# A minibinder against a bacterial DUF1905 protein

A phenylalanine on a loop, flanked by two glycines, was the landmark of this site on a bacterial DUF1905 domain-containing protein. All structures and binding effects described here were computed, and none was measured.

Target sequence: MDAFEIKLKGKVWLYTGGKSSWHFVMLPKGKSRDLRNFFAGMERGFGSLPVEVTIGKTTWRTSIFPDSKEGAYLLPLKAAVRKSEKIEAGDNVSFLLKILV

Starting minibinder, 67 residues: MKTIRDKILEYVDKIYKEIKEEGYTEKETKKILKELEKKFEKYLDDALLGILPKFFFDLIDEIKENQ

Predicted starting complex, target first:
Amino acid sequence: MDAFEIKLKGKVWLYTGGKSSWHFVMLPKGKSRDLRNFFAGMERGFGSLPVEVTIGKTTWRTSIFPDSKEGAYLLPLKAAVRKSEKIEAGDNVSFLLKILV
Amino acid sequence: MKTIRDKILEYVDKIYKEIKEEGYTEKETKKILKELEKKFEKYLDDALLGILPKFFFDLIDEIKENQ
């Protein structure tokens, strides 16, 4: 039994604050608060937490990043995962999140 | 054990904090962002590279608010 593995759902958003587009899922605020409290002192650059994520049949490693404006973690979705799982902005996805600490 | 990705994010976070503390202008901050994107584009995937504009434009918004 993995100690920190949670199943979540979220909508895929697109950030367009510069020349580049950035796809992400926002974790629920309540779960984000729980993660921040539980993993306080174990954060990496920008307050990030290393994770392993599974969507559908694709598993990859990345980090979740806190967004102080929303009080929530953001899970970035790289292009390779989006192509493999046919994910577009506006979609709702279910994912398994394993905190790697 | 820190990956190269972890080291890059820590390095960039240090620069971000320096900008916040030292009173850099919007123009200077945008220039630094572009330099970092170019420097690290071959080491970060598109998802992690996209973090840089997100955080730096948030910082630029703060700079504008404090004028």
């Amino acid at each position: 039994m993995d100690a920190f593995e949670i199943k979540l759902k979220g909508k895929v958003w697109l950030y367009t604050g510069g020349k580049s587009s950035w796809h992400f899922v926002m974790l629920p605020k309540g779960k984000s608060r729980d993660l921040r409290n539980f993993f306080a002192g174990m954060e990496r650059g920008f307050g990030s937490l290393p994770v392993e994520v599974t969507i559908g049949k694709t598993t990859w490693r990345t980090s979740i990043f806190p967004d102080s404006k929303e009080g929530a973690y953001l899970l970035p979705l790289k292009a390779a995962v989006r192509k493999s799982e046919k994910i577009e902005a506006g979609d709702n996805v279910s994912f398994l999140l394993k905190i790697l600490v | 054990m820190k990956t190269i990705r972890d080291k890059i994010l820590e390095y960039v976070d240090k620069i971000y904090k320096e900008i916040k503390e030292e009173g850099y202008t919007e123009k200077e901050t945008k220039k630094i962002l572009k330099e970092l994107e170019k420097k690290f584009e071959k080491y970060l995937d598109d998802a992690l590279l996209g973090i840089l504009p997100k955080f730096f434009f948030d910082l630029i918004d703060e700079i504008k608010e404090n004028q």

That phenylalanine, the target's Phe46, met the binder's first helix. The binder's third helix lay across the target's strand residues Phe65 and Pro76, with salt bridges near both ends. A script chose the swaps, making each design from the incumbent, the best design so far, against which it was then judged.

## The aromatic face and its rim

The first design changed Lys7 to Leu, Pro53 to Ala and Phe57 to Tyr. Lys7 had no steady target contact, Pro53 grazed the target's Tyr15, and Phe57 rested on its Gly17 and Gly18. The result was expected to be a stronger binder, and all three swaps were kept. Of the new residues only Tyr57 touched the target, at Gly18. Removing a proline may have steadied the third helix, but no single swap could be credited.

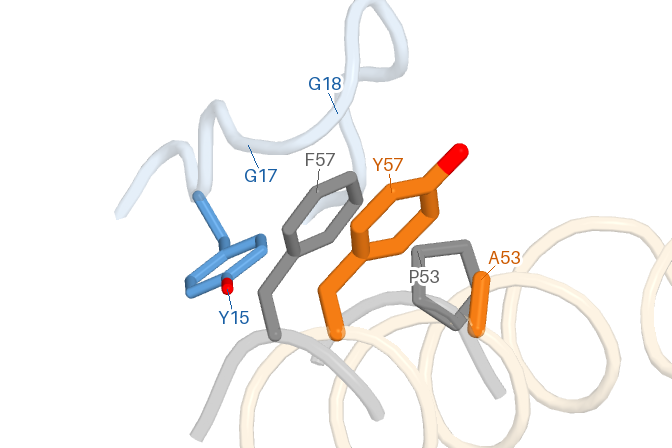
Phe57 to Tyr and Pro53 to Ala near target Tyr15, Gly17 and Gly18, with old side chains gray, new ones orange and target residues blue. Dashes in these pictures mark polar contacts in a single prediction; the description keeps to bonds found in a majority of the models.

Next came Phe55 to Lys, replacing a ring that lay against the target's Phe46 and Phe65. Predicted to bind more strongly, this design became the incumbent. Lys55 left Phe65 but still touched Phe46, and it hydrogen-bonded to the backbone of target Pro66. Lysine probably suited the spot by offering both a nonpolar stem and a donor at its tip.

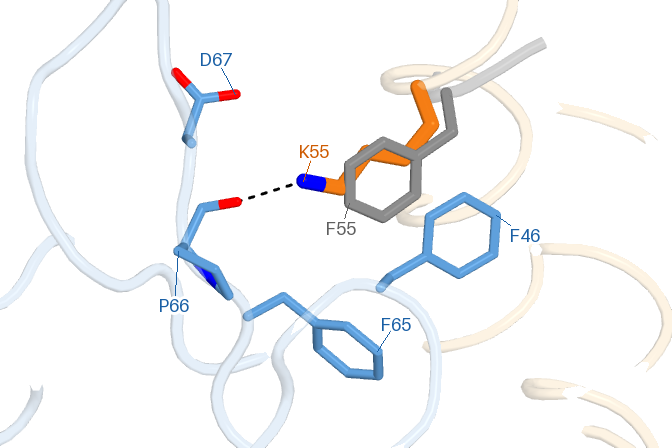
Phe55 to Lys among target Phe46, Phe65 and Pro66.

Leu9 to Asn altered a side chain resting on target Phe65. A far weaker binder was expected, and Leu9 stayed. Asn9 still reached Phe65 and formed hydrogen bonds to the target's Ser48 and Gly45 backbone. These apparently did not repay the cost of taking an amide out of water and losing a hydrophobic side chain.

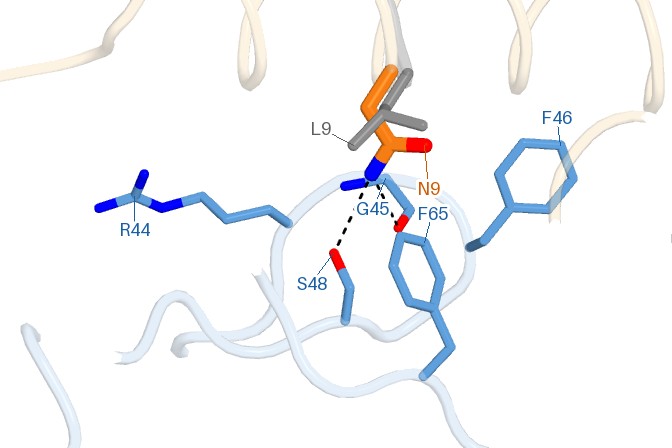
Leu9 to Asn beside target Gly45, Ser48 and Phe65.

The swap of Lys54 to Ser shortened a residue that touched the target's Trp13, Tyr15 and Leu74 and formed a salt bridge with its Asp67. This design was expected to be a weaker binder and was dropped. Ser54 retained Tyr15 and hydrogen-bonded to target Trp22, but probably could not replace lysine's reach and charge.

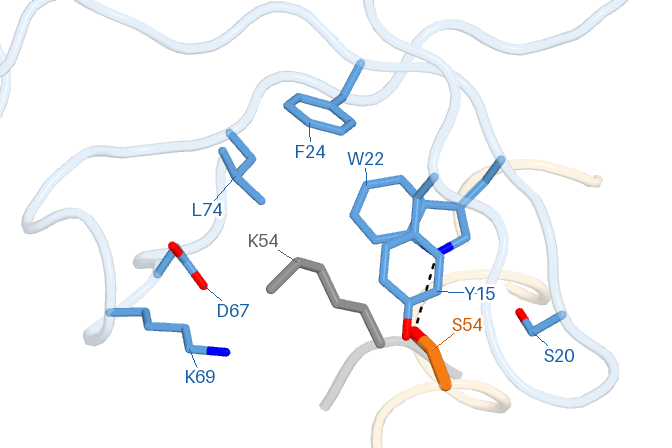
Lys54 to Ser with target Tyr15, Trp22, Asp67 and Leu74.

Asp58 to Leu removed a carboxylate that paired with target Lys69 but also sat near the like charge of target Asp67. The prediction was for weaker binding, so Asp58 remained. Leucine found no lasting partner, suggesting that the salt bridge had been worth more than any relief from repulsion.

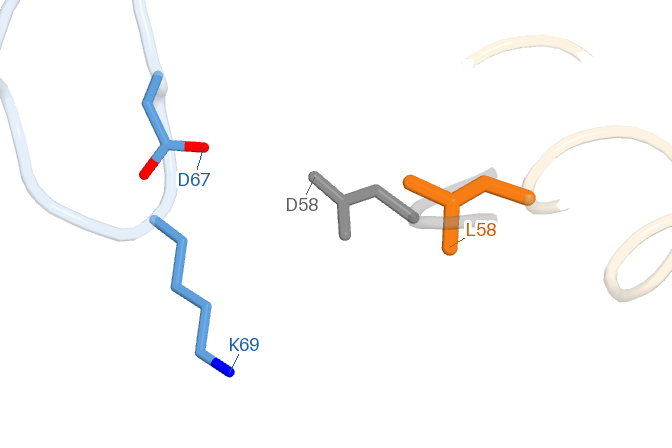
Asp58 to Leu near target Asp67 and Lys69.

One design combined Val12 to Leu, Asp45 to Ser and Leu48 to Tyr. The old residues touched the target's Phe46, Lys78 and Phe65, respectively. Expected to be a much weaker binder, it was set aside. Leu12 still met Phe46, Ser45 lost contact, and Tyr48 stayed on Phe65 while hydrogen-bonding to target Ser63. The binder's Asp46 and Ala47 lost some packing, so the start of the third helix may have shifted, though the responsible swap was not isolated.

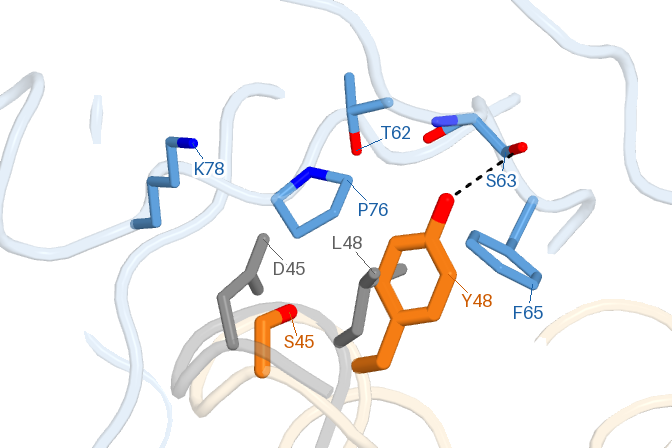
Leu48 to Tyr and Asp45 to Ser near target Ser63, Phe65 and Lys78.

Leu9 to Phe revisited the first helix's contact with target Phe65. This design was expected to be a stronger binder and took over as incumbent. Phe9 touched both Phe46 and Phe65 of the target, while the binder's Arg5 gained hydrogen bonds to target Thr62 and Ser63. Taken with the asparagine result, this suggested that position 9 rewarded a broad nonpolar surface.

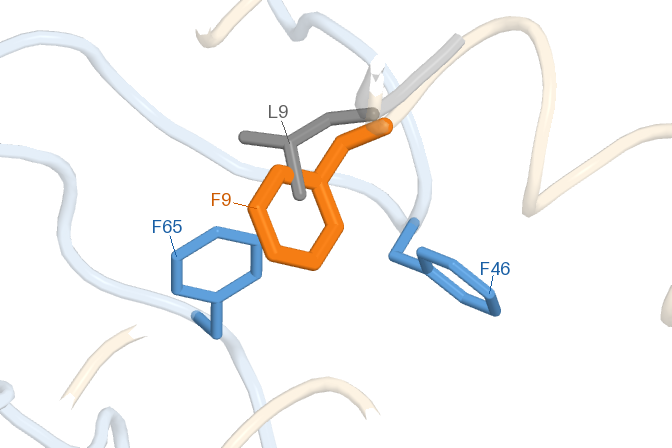
Leu9 to Phe with target Phe46 and Phe65.

## The surface around the target's Pro76

Ala47 to Leu enlarged a residue nestled against the target's Pro76, Leu77 and Lys78. Predicted binding was far weaker, and the swap was discarded. No reliable bound arrangement emerged, perhaps because there was room for little more than a methyl group.

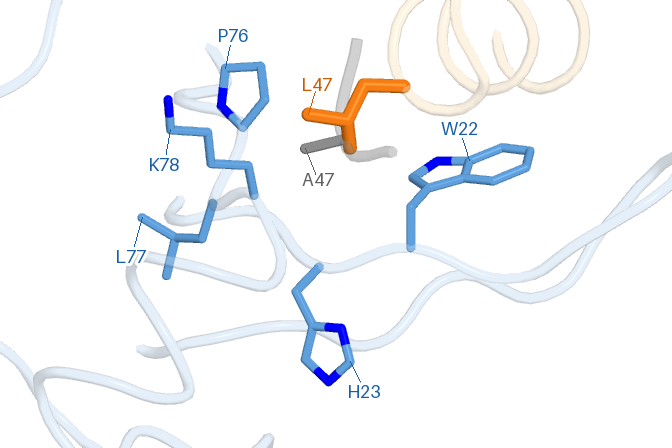
Ala47 to Leu near target Pro76, Leu77 and Lys78.

Ala47 to Trp brought an indole ring to the same three target residues. It too was expected to give a much weaker binder, and alanine stayed. The complex could not be modelled with confidence, again consistent with crowding.

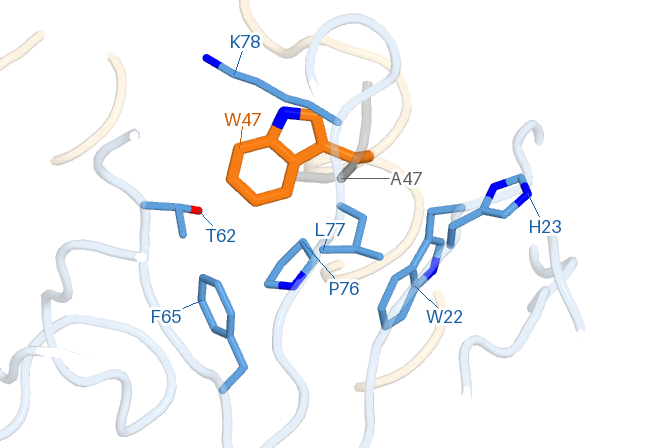
Ala47 to Trp with target Trp22, Pro76 and Lys78.

Ala47 to Phe was then joined by Gly50 to Ala and Ile51 to Ala. Alongside Ala47's contacts, Gly50 brushed the target's Trp22 and Phe24, and Ile51 lay on its Phe24, Phe65, Leu74 and Pro76. A far weaker binder was predicted, and the incumbent stood. The design's placement on the target was uncertain. Added bulk at 47 or 50 and lost packing at 51 could each have contributed.

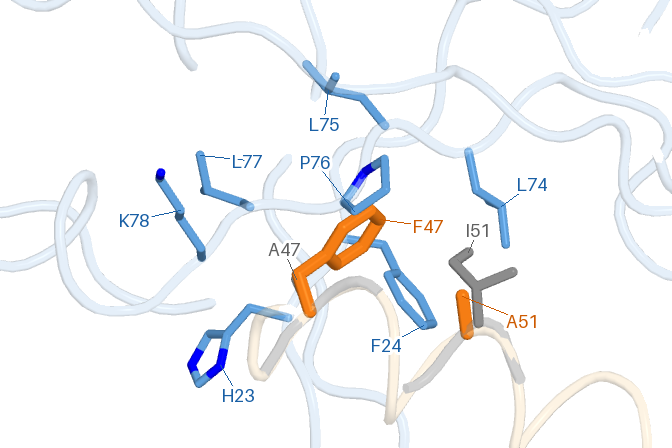
Ala47 to Phe and Ile51 to Ala, overlaid on the incumbent's pose, near target Phe24, Leu74 and Pro76.

## Polar contacts along the target's strands

Arg5 to Glu reversed the charge of a residue that leaned on target Thr62 and hydrogen-bonded to its backbone and to target Ser63. Expected binding was about the same, so Arg5 was retained. Glu5 made no steady contact, implying that the arginine's bonds had added little.

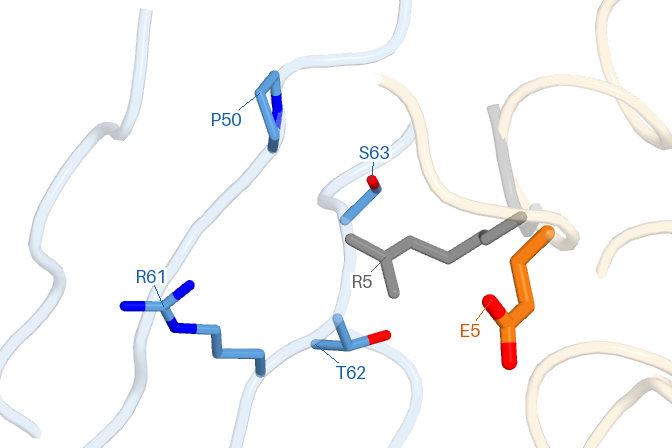
Arg5 to Glu near target Arg61, Thr62 and Ser63.

Arg5 to Gln offered a neutral amide in place of those same contacts. The design was expected to be a comparable binder and was not adopted. Gln5 also stayed clear of the target. Water may have satisfied the target's polar groups about as well as arginine had.

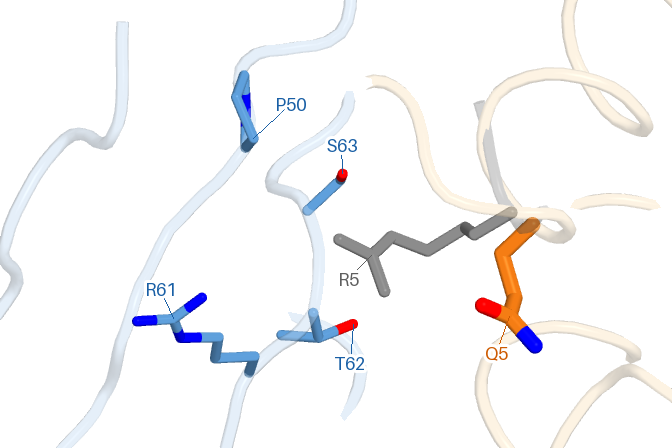
Arg5 to Gln near target Thr62 and Ser63.

Lys55 to Tyr exchanged the residue that touched target Phe46 and bonded to the target's Pro66 backbone. Predicted binding hardly changed, and lysine remained. Tyr55 preserved both interactions and added target Phe65. Lysine and tyrosine shared a hydrogen bond that the original phenylalanine could not make, which pointed to the donor as the useful feature.

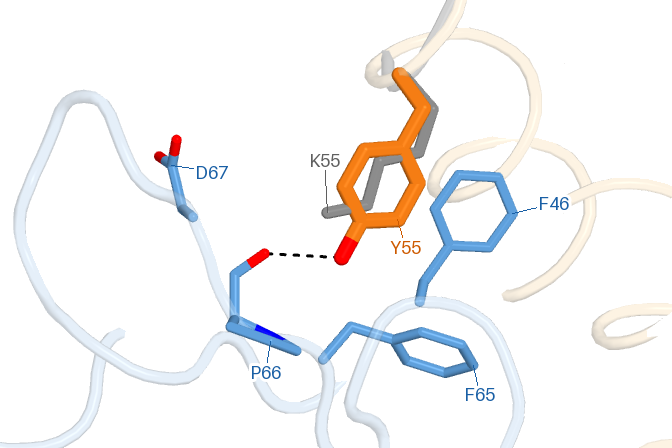
Lys55 to Tyr among target Phe46, Phe65 and Pro66.

## The flanking loops and edges

Another design carried Asp13 to Ser, Ala47 to Trp and Lys54 to Arg. Asp13 had touched target Gly45 and Phe46, bonding to the latter's backbone; Ala47 sat by target Pro76; and Lys54 paired with target Asp67. The combination was expected to be a far weaker binder and was rejected. It had no dependable binding geometry. Trp47 alone had done likewise, so little could be learned about the other swaps.

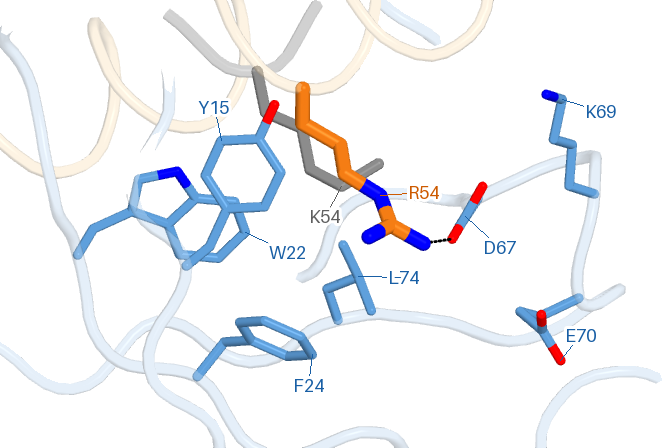
Lys54 to Arg near target Tyr15, Asp67 and Leu74.

Glu10 to Asp trimmed a side chain that only skimmed the target's Arg44 and Gly45. Neither stronger nor weaker binding was expected, and Glu10 stayed. Asp10 gained a hydrogen bond to the Gly45 backbone, which perhaps merely replaced one to water.

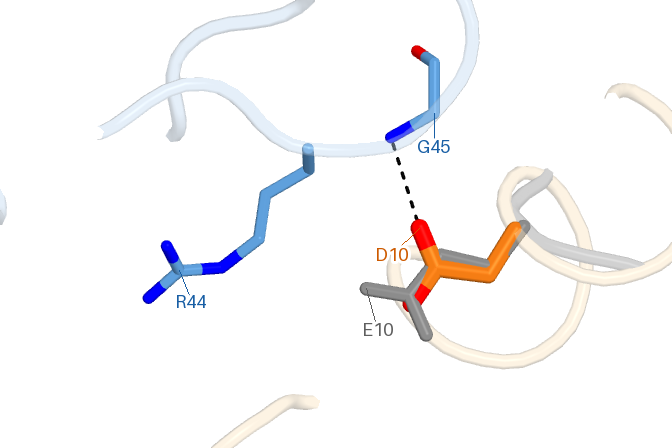
Glu10 to Asp beside target Arg44 and Gly45.

With Arg5 to Ile, a hydrocarbon replaced the partner of target Thr62 and Ser63. The design was predicted to bind about as well as the incumbent, which was kept. Ile5 touched Thr62 without hydrogen bonds, further evidence that this position tolerated very different chemistry.

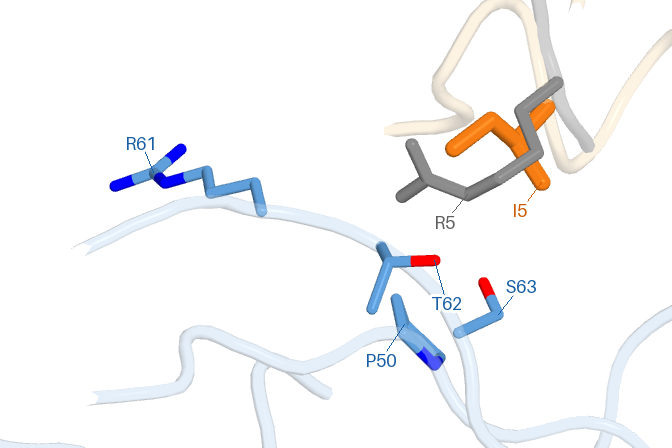
Arg5 to Ile near target Thr62 and Ser63.

Val12 to Thr, Tyr16 to Leu and Asp46 to Ser came together. Val12 and Tyr16 lay against target Phe46, while the binder's Asp46 touched target Lys78 and Ala79, bonded to the Ala79 backbone and paired with target Arg82. A much weaker binder was expected, and none of the swaps was kept. Thr12 and Leu16 still met Phe46, but Ser46 only grazed target Trp22. Losing a carboxylate at the start of a target helix was a plausible cause, although poorer packing on Phe46 could not be excluded.

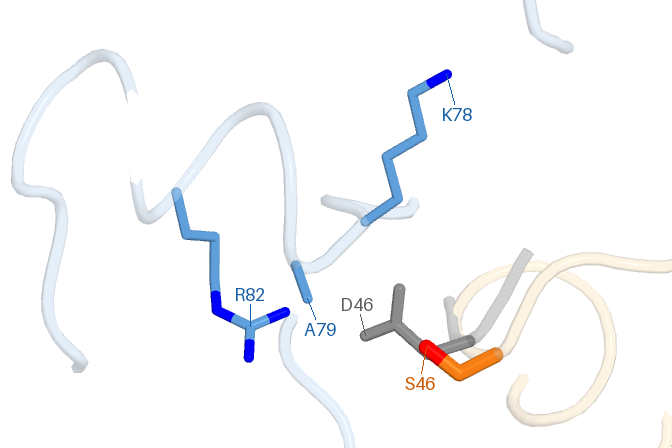
Asp46 to Ser near target Lys78, Ala79 and Arg82.

Ala47 to Val added two methyl groups against the target's Pro76, Leu77 and Lys78. This design was expected to be a far weaker binder, leaving alanine in place. Val47 held those contacts and reached target Trp22, but the binder's Asp46 lost its hold on Lys78 and Ala79. Even modest bulk seemed to pry the neighboring aspartate away, in keeping with the larger swaps here.

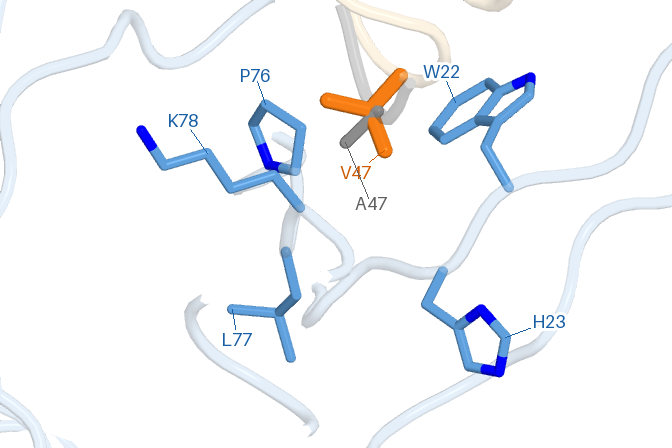
Ala47 to Val with target Trp22, Pro76, Leu77 and Lys78.

Tyr57 to Asp replaced a ring that lay over the target's Gly17 and Gly18 in the incumbent. Expected binding was essentially unchanged, and tyrosine stayed. Asp57 hydrogen-bonded to target Tyr15 instead, apparently an even trade at the edge of the site.

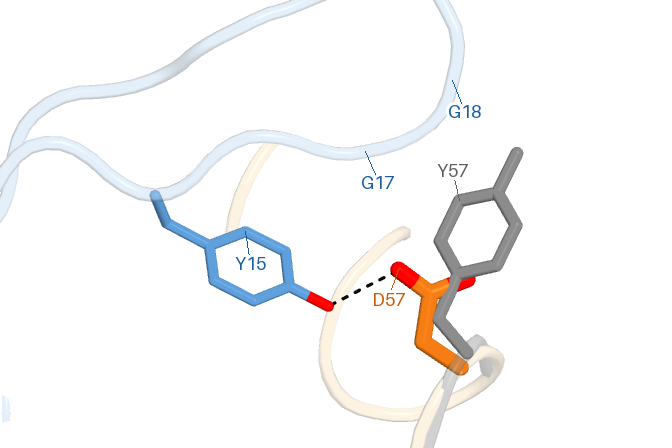
Tyr57 to Asp near target Tyr15, Gly17 and Gly18.

## The whole interface

The best design carried Lys7 to Leu, Leu9 to Phe, Pro53 to Ala, Phe55 to Lys and Phe57 to Tyr. It was expected to be a far stronger binder than the starting design, and its interface was modelled with confidence.

Final sequence: MKTIRDLIFEYVDKIYKEIKEEGYTEKETKKILKELEKKFEKYLDDALLGILAKKFYDLIDEIKENQ

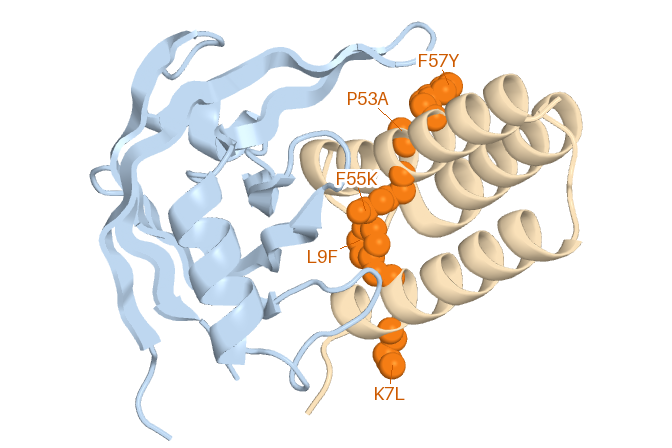
The final complex, with the target pale blue, the binder pale orange and side chains that differ from the start as orange spheres.

The predictions favored a nonpolar center, with phenylalanine at binder position 9 spanning the target's Phe46 and Phe65. The binder's Val12, Tyr16, Leu48 and Ile51 completed that surface, though none was varied alone. Around it, the predictions favored a long hydrogen-bond donor at 55 for the target's Pro66 backbone, Lys54 for target Asp67, Asp58 for target Lys69, and probably Asp46 for target Ala79 and Arg82.

Binder positions 5, 10 and 57 tolerated the swaps tried. The changes to avoid, by these predictions, were a small polar residue at 9, loss of the salt bridges at 54 and 58 and, most consistently, a side chain larger than alanine at 47.